Biochemist: The target is Rhizobium immunity protein 42 of a polymorphic toxin system: MIFGNKEHFAIESGVSKFLKSKNQMAIGFFNIYINSFQYGVRKEDASILGSSYYEVKNRIKDTGKHGFSKLLSAAEIIHIFQYESYGIGSRVDDLIAHQDGKLLQEIIDNKIVWAPDGDAAFDDGGHVFQIDEGKMVRIIGFINDIPAKNTSEIRIEAVKFYKILQDWSDFFYKDWDRNH

The starting antibody Fv is: VH: DVQLQESGPSLVKPSQTLSLTCSVTGDSVKYRPWSWIRKFPGNRLEYMGYVDYSGNTRYNPSLKSRISITRDTSKNQYYLDLNSVTTEDTATYYCANDYRGYWGQGTLVTVSA VL: DIVLTQSPATLSVTPGNSVSLSCRASQSVKAFLHWYQQKSHESPRLLIKYADQRLSGIPSRFRGRGRGTRFRLSINSVETEDFGMYFCQQLYRRRYTFGGGTKLEIK

Predicted starting complex, target first:
């Protein structure tokens, strides 16, 4: 059950078992595709999909609020995140030395991290950042390794991006409602 | 420089709750995962759990229903509560930031009747 | 859970000789592995972060290597201050675990 285009941006989920709890909803997988790169574990029992569902609902609710104040490359944003969150790499004087954690604070406060550490759906090490840029949404994916791997990036019209999220969440909720 | 300091009782009776405080200076508990780790007699280390930058927690499954880690970002502190302790919980308790490798001095907590 | 197995449990060495300590993970932790030293009555001291990155102030005789499931800490020309416990810690997927430790002692 795929929403969007895997060669651009898509969400895919698969359910192995529906659960009665509205907070848990299902056992299955939730994958995000960016420029044909897959982020998320592809197994029947990868995660509890309620968390994926509510994360998507919250992102729709906060449409336009996932902004970032700096115009930086994907590699630069990933470096800031890895350095400030994990101590990976070294301080870059022009980007980090003058910000001292403020850019990470913005990443966190604006909920730019869609796929974080600790989400079982992304136990492959997948990380996905969403950055709202007015009429466009910038999506960055990477595997959180040293160095970061399988980095991908797209910009997609905000209307199209949020329609994909809405269509998936509506379908998933209806599918759960019928089958639990 | 980042400093972590554990505080709390050194003696706790069986069945009671062990409560410890970690005070952090030089960094913010708001933006990093912060951990509790204990060392048993015999030098075995056990990772107990953490609280992360979103306020979410993750606990060692062996401690699951007994452990609570919380934080107070206004005081720049985070806390360990371990319920229903036994003598097997006697250990030196450390607060730590795993990714940066900063550890407190450790505090020995003895569980004894 | 990811299990870390350290070997040997005890390593006796004459100062001036070199040693290699092993840490093996039950599944890949990529490069998310730290090495700690703990001397008697002290807190653990981070020596090597992320498999091979020596922290500032750590002597160059300490070197880490490895990726995936197999990691080693080498100490070239062991000095008397190097005796103590050595632990590996994995940080992959926030399911942090420690190895059982290797005691480095004077022969």

Structural biologist: Every structure and binding effect here is a computer prediction, not a measurement.

Biochemist: With H: and L: marking the sequentially numbered heavy and light chains, and target residues unprefixed, would L:Y50E hurt the predicted grip?

Structural biologist: Yes, it is predicted to weaken binding. This CDR-L2 tyrosine hydrogen-bonds to the Y86 backbone and rests against Y86, I88 and I146. The mutant has no reliable pose, suggesting that glutamate suits this hydrophobic patch poorly.

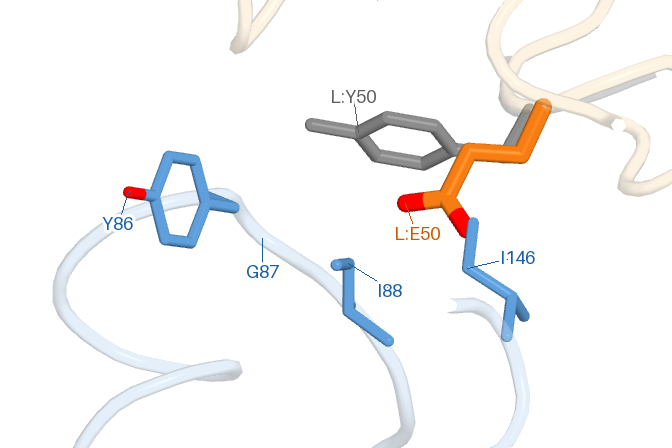
L:Y50E overlaid on the earlier pose near Y86, I88 and I146, with the old side chain gray, the new orange and target residues blue. In every panel, a dashed line is a polar contact in that particular model; the discussion ignores those that don't recur across predictions.

Biochemist: If H:Y31G were adopted, would it be worth keeping?

Structural biologist: No, predicted binding declines. The CDR-H1 tyrosine lies against Q105, and with glycine the binder cannot be placed confidently. Losing the ring or loosening the loop could be responsible.

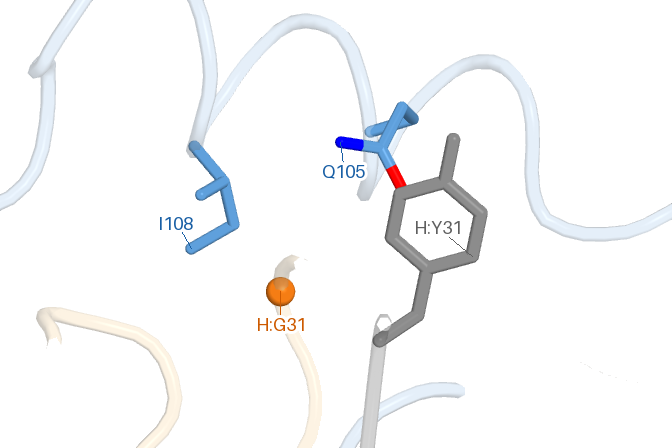
H:Y31G beside Q105 and I108.

Biochemist: Does H:R32W help, or is it a liability?

Structural biologist: It's a predicted liability. The CDR-H1 arginine forms a salt bridge with E84 and hydrogen-bonds to its backbone. Tryptophan leaves the pose uncertain, perhaps because its double ring is too bulky.

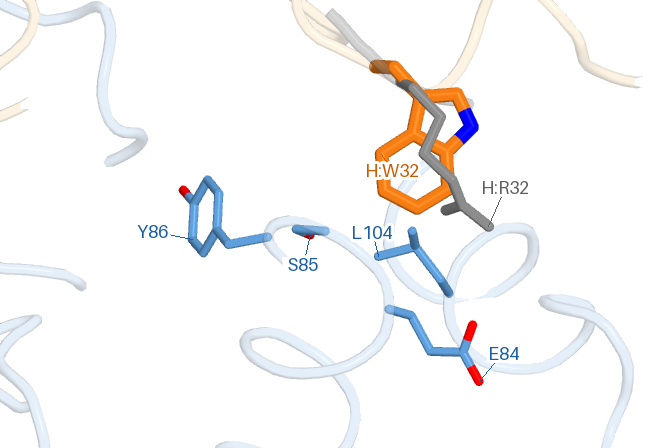
H:R32W near E84, S85, Y86 and L104.

Biochemist: Would L:R93K weaken modelled binding?

Structural biologist: No, it should improve it greatly, making this the best design so far. The CDR-L3 arginine pairs with D123, whereas lysine has no lasting contact. However, the pose shifts, and salt bridges form from H:R58 to D123 and L:K30 to D145, so the benefit may be indirect.

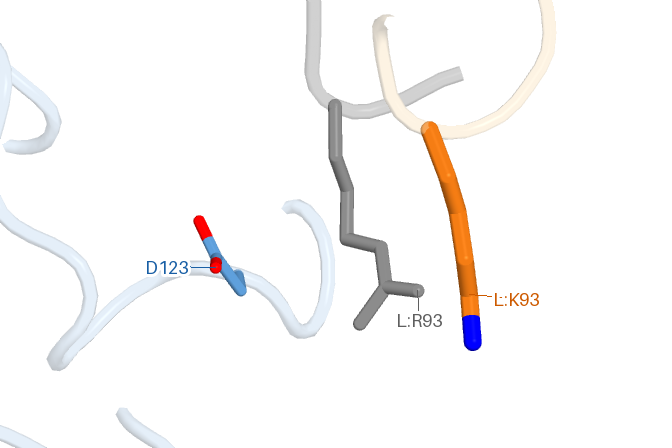
L:R93K beside D123.

Biochemist: On that background, would L:F32I be worth keeping?

Structural biologist: No, computed binding falls sharply. The CDR-L1 phenylalanine covers D145 and I146, while isoleucine reaches only I146. L:Y50 also loses its packing against Y86, so the ring may support its neighbor.

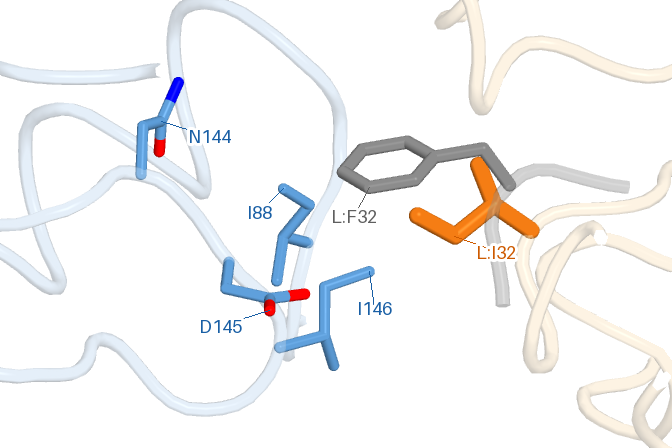
L:F32I near I88, N144, D145 and I146.

Biochemist: Is H:Y31K + L:K49T an improvement or a liability?

Structural biologist: A serious liability, by prediction. H:Y31 now lies along Q105, I108 and D109, hydrogen-bonding to D109, and lysine retains only Q105. In the framework, L:K49 hydrogen-bonds to the G87 backbone, a contact the shorter threonine loses. Either loss could matter.

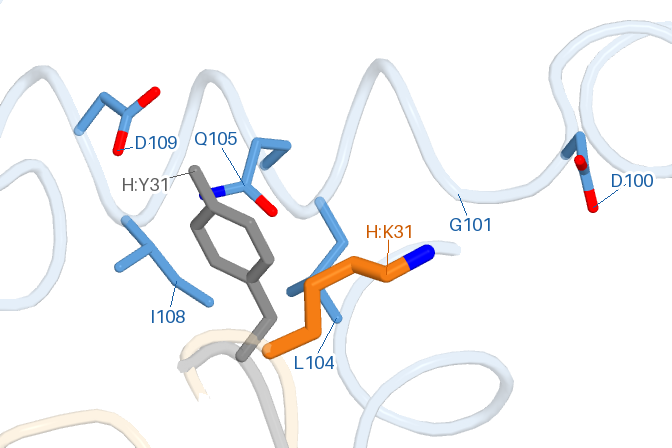
H:Y31K near Q105, I108 and D109.

Biochemist: Would H:R32K loosen the predicted hold?

Structural biologist: No, binding is expected to hold steady, and the mutation isn't adopted. Arginine's salt bridge and backbone hydrogen bond with E84 give way to a glancing contact, suggesting that they are dispensable here.

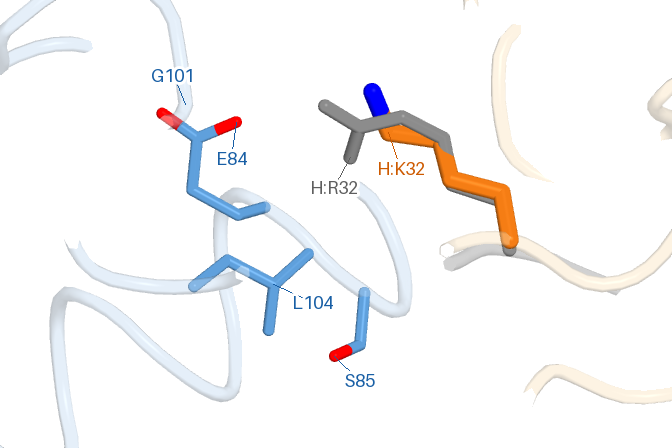
H:R32K near E84, S85 and L104.

Biochemist: Would H:Y31S + L:Y50R be worth adopting?

Structural biologist: No, predicted binding declines steeply, and no dependable pose emerges. The mutant removes one tyrosine from Q105, I108 and D109 and another from Y86, G87, I88 and I146. Both rings supply packing and a hydrogen bond, and their contributions can't be separated here.

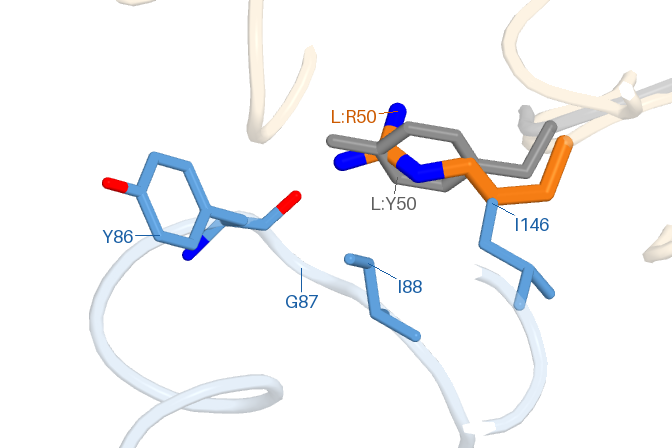
L:Y50R overlaid on the earlier pose near Y86, G87, I88 and I146.

Biochemist: Does H:S54F + L:Y50A help or hinder?

Structural biologist: It hinders modelled binding. In CDR-H2, phenylalanine only brushes V113 and P116, where serine had no stable contact. Alanine gives up L:Y50's hydrogen bond and merely grazes I88 and I146. H:Y99 and L:F32 gain packing, but the H:R58 and L:K30 salt bridges disappear. The missing tyrosine plausibly contributes, though this pair doesn't isolate it.

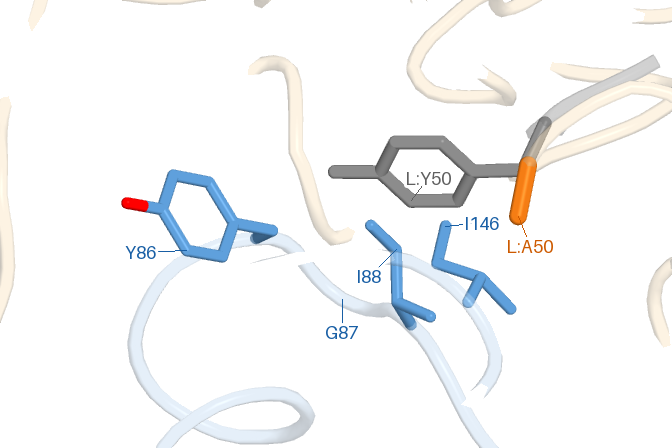
L:Y50A near Y86, G87, I88 and I146.

Biochemist: Would H:S54Y + H:R100K hurt the computed grip?

Structural biologist: No, it is predicted to improve it greatly, giving a new best design so far. Unlike serine, H:Y54 nestles against I108, K111, V113 and P116 and hydrogen-bonds to the V113 backbone. In CDR-H3, lysine trades arginine's E84 salt bridge and Y83 backbone bond for faint contacts. H:R32 also loses its E84 bridge, while H:P33 and H:Y53 gain packing against Y86. The added burial may outweigh the lost charge pairs, but neither mutation can take sole credit.

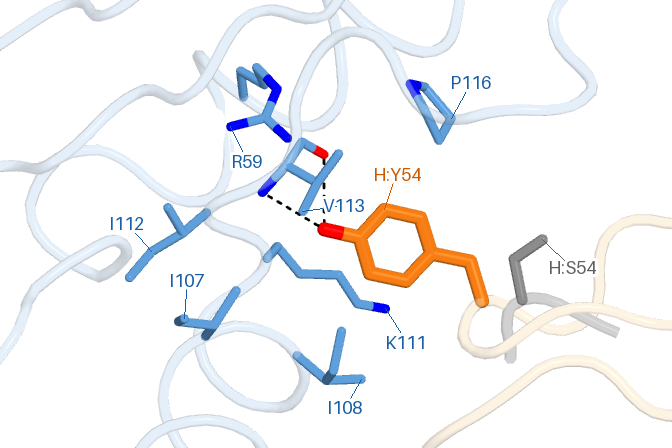
H:S54Y near I108, K111, V113 and P116.

Biochemist: If H:Y31M + H:P33D + L:Y50R were added, would it be worth keeping?

Structural biologist: No, predicted binding drops heavily, with no trustworthy pose. Both tyrosines' packing and hydrogen bonds are sacrificed, including H:Y31's bond to D109 and L:Y50's to Y86. Aspartate also replaces a CDR-H1 proline touching Y86, bringing negative charge toward an acidic surface. Any of these could contribute.

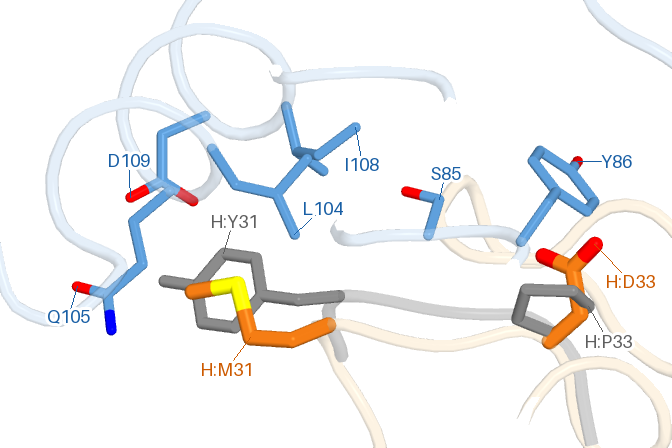
H:Y31M + H:P33D overlaid on the earlier pose near Y86, Q105, I108 and D109.

Biochemist: Is H:R32F a gain or a liability?

Structural biologist: Neither; it's computed to be neutral, so arginine stays. Phenylalanine loses the E84 backbone bond, keeps S85 and adds L104. New hydrogen bonds from H:Y50 and H:D52 to the D117 and G118 backbones may offset packing lost at Y86 and I108.

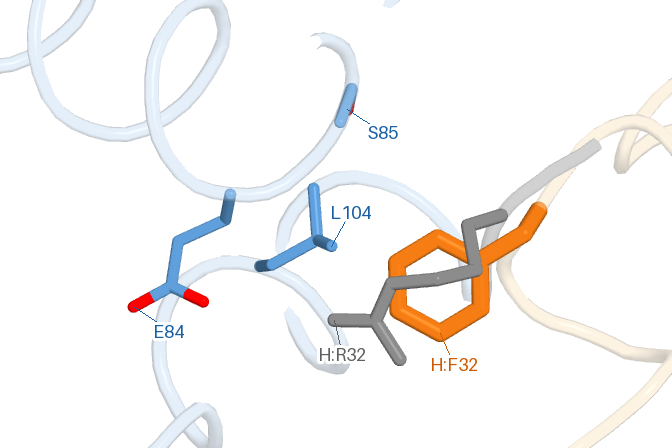
H:R32F near E84, S85 and L104.

Biochemist: Would H:Y53D weaken predicted binding?

Structural biologist: Yes, the model has it weakening severely. This CDR-H2 tyrosine sits against F81, Y86, I108 and P116, and aspartate yields no convincing pose. Burying a small, charged group among those hydrophobic residues is probably costly.

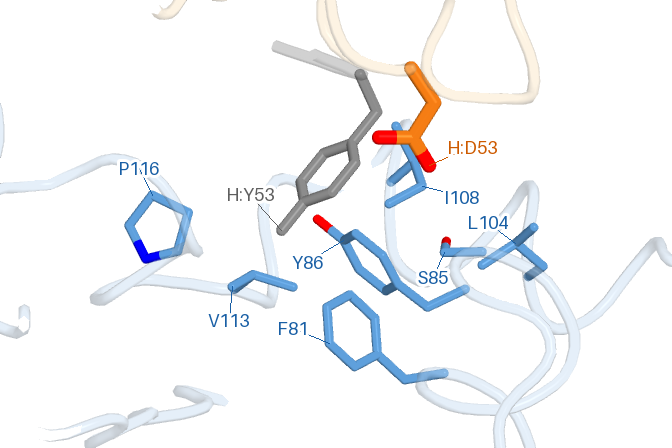
H:Y53D overlaid on the earlier pose near F81, Y86, I108 and P116.

Biochemist: Would H:N56R be worth keeping?

Structural biologist: Yes, predicted binding improves, and it joins the best design so far. The CDR-H2 asparagine has no persistent contact, but arginine reaches D117 and G118 and hydrogen-bonds to the P116 backbone. Its length and charge seem suited to this acidic loop. H:R32 regains its E84 bridge, although other residues lose packing at P116 and D117.

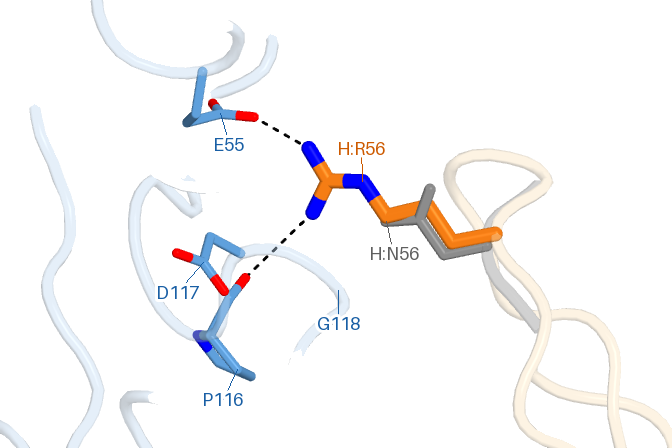
H:N56R near E55, P116, D117 and G118.

Biochemist: Does L:A31G help, or is it a liability?

Structural biologist: Neither; it's predicted to be neutral and isn't retained. Both residues just skim I146 from CDR-L1, so the methyl group seems unimportant. H:R58 gains contact with D119 without evident benefit.

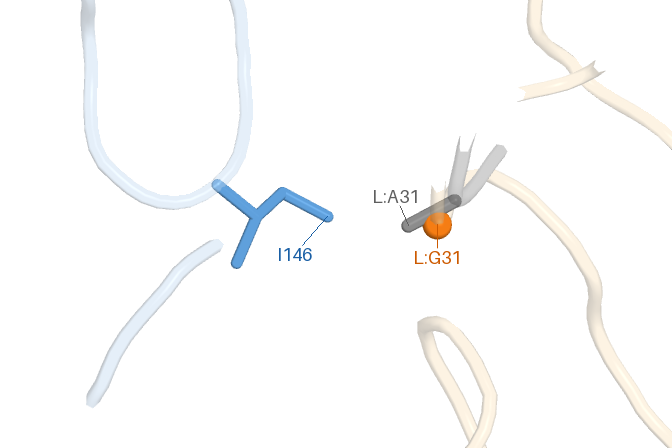
L:A31G beside I146.

Biochemist: Would H:R32K + H:P33I + L:Y96S hurt the modelled grip?

Structural biologist: No, it is expected to improve it, and all three carry forward. H:K32 keeps the E84 salt bridge and swaps the backbone bond for packing against E84 and L104. H:I33 meets Y86, as proline did. Neither L:Y96 nor its replacement holds a target contact from CDR-L3. Elsewhere, L:F32 gains I88 and L:K93 engages D123, while H:R56 loses its P116 bond and D117 packing. H:R32K alone was neutral on an earlier background, so the source of the gain is unresolved.

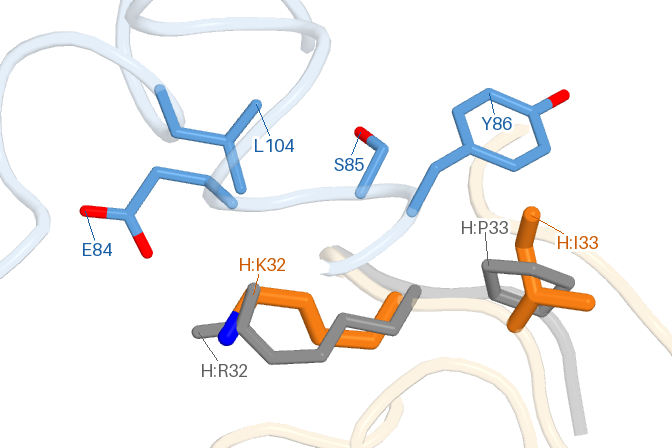
H:R32K + H:P33I near E84, S85, Y86 and L104.

Biochemist: If L:A31T were adopted, would it earn its place?

Structural biologist: Not especially; computed binding barely changes, so alanine stays. Threonine likewise only grazes I146. H:R56 gains contact with P116, while L:R67 loses both its D145 salt bridge and its proximity to the like-charged K149, changes that may cancel.

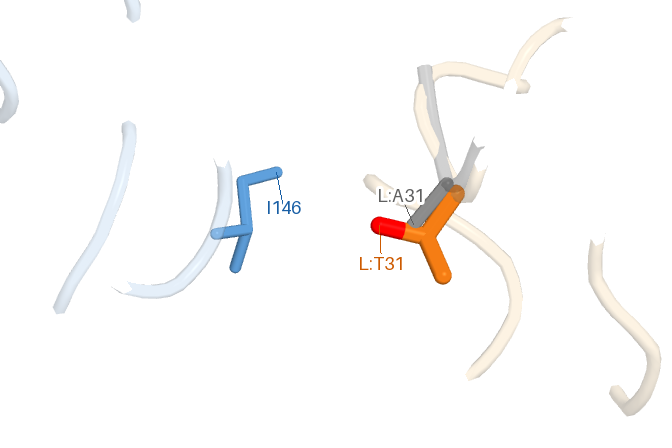
L:A31T beside I146.

Biochemist: Which design is best overall?

Structural biologist: The one carrying H:R32K + H:P33I + H:S54Y + H:N56R + H:R100K + L:R93K + L:Y96S. It is predicted to bind far better than the start, with a confidently modelled interface. Its sequence is: VH: DVQLQESGPSLVKPSQTLSLTCSVTGDSVKYKIWSWIRKFPGNRLEYMGYVDYYGRTRYNPSLKSRISITRDTSKNQYYLDLNSVTTEDTATYYCANDYKGYWGQGTLVTVSA VL: DIVLTQSPATLSVTPGNSVSLSCRASQSVKAFLHWYQQKSHESPRLLIKYADQRLSGIPSRFRGRGRGTRFRLSINSVETEDFGMYFCQQLYKRRSTFGGGTKLEIK

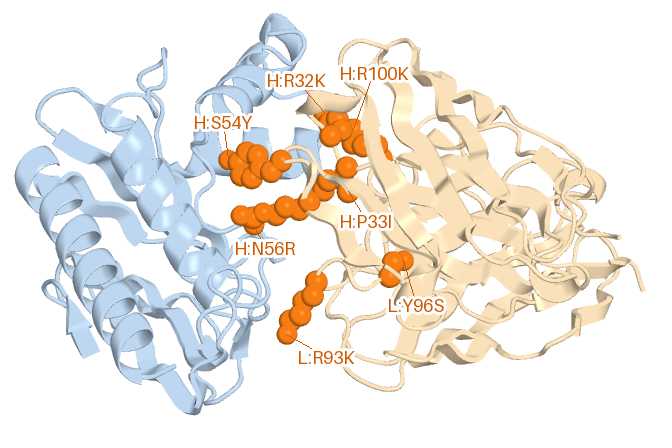
The final complex, with the target pale blue, the binder pale orange and side chains that differ from the start as orange spheres.

Biochemist: What does this target want from a binder?

Structural biologist: The predictions favor aromatic rings on its hydrophobic patches. L:Y50 and L:F32 cover the region around I88 and I146, while H:Y31, H:Y53 and H:Y54 surround I108. Tyrosine can hydrogen-bond as well as pack, as L:Y50, H:Y31 and H:Y54 do. H:I33 and H:Y99 add contact with Y86.

Around that core, they favor positive side chains facing acidic ones: H:K30 with D109, H:K32 with E84, H:R56 with E55, H:R58 and L:R95 with D123, and L:K30 and L:R67 with D145. Individual salt bridges appear negotiable, since lysine beats arginine at L:93 despite losing one, and H:32 tolerates phenylalanine. L:31 accepts glycine, alanine or threonine.

The predictions argue against tryptophan at H:32, against acidic residues at L:50 or H:53, and against giving up the rings at H:31, H:53, L:32 or L:50.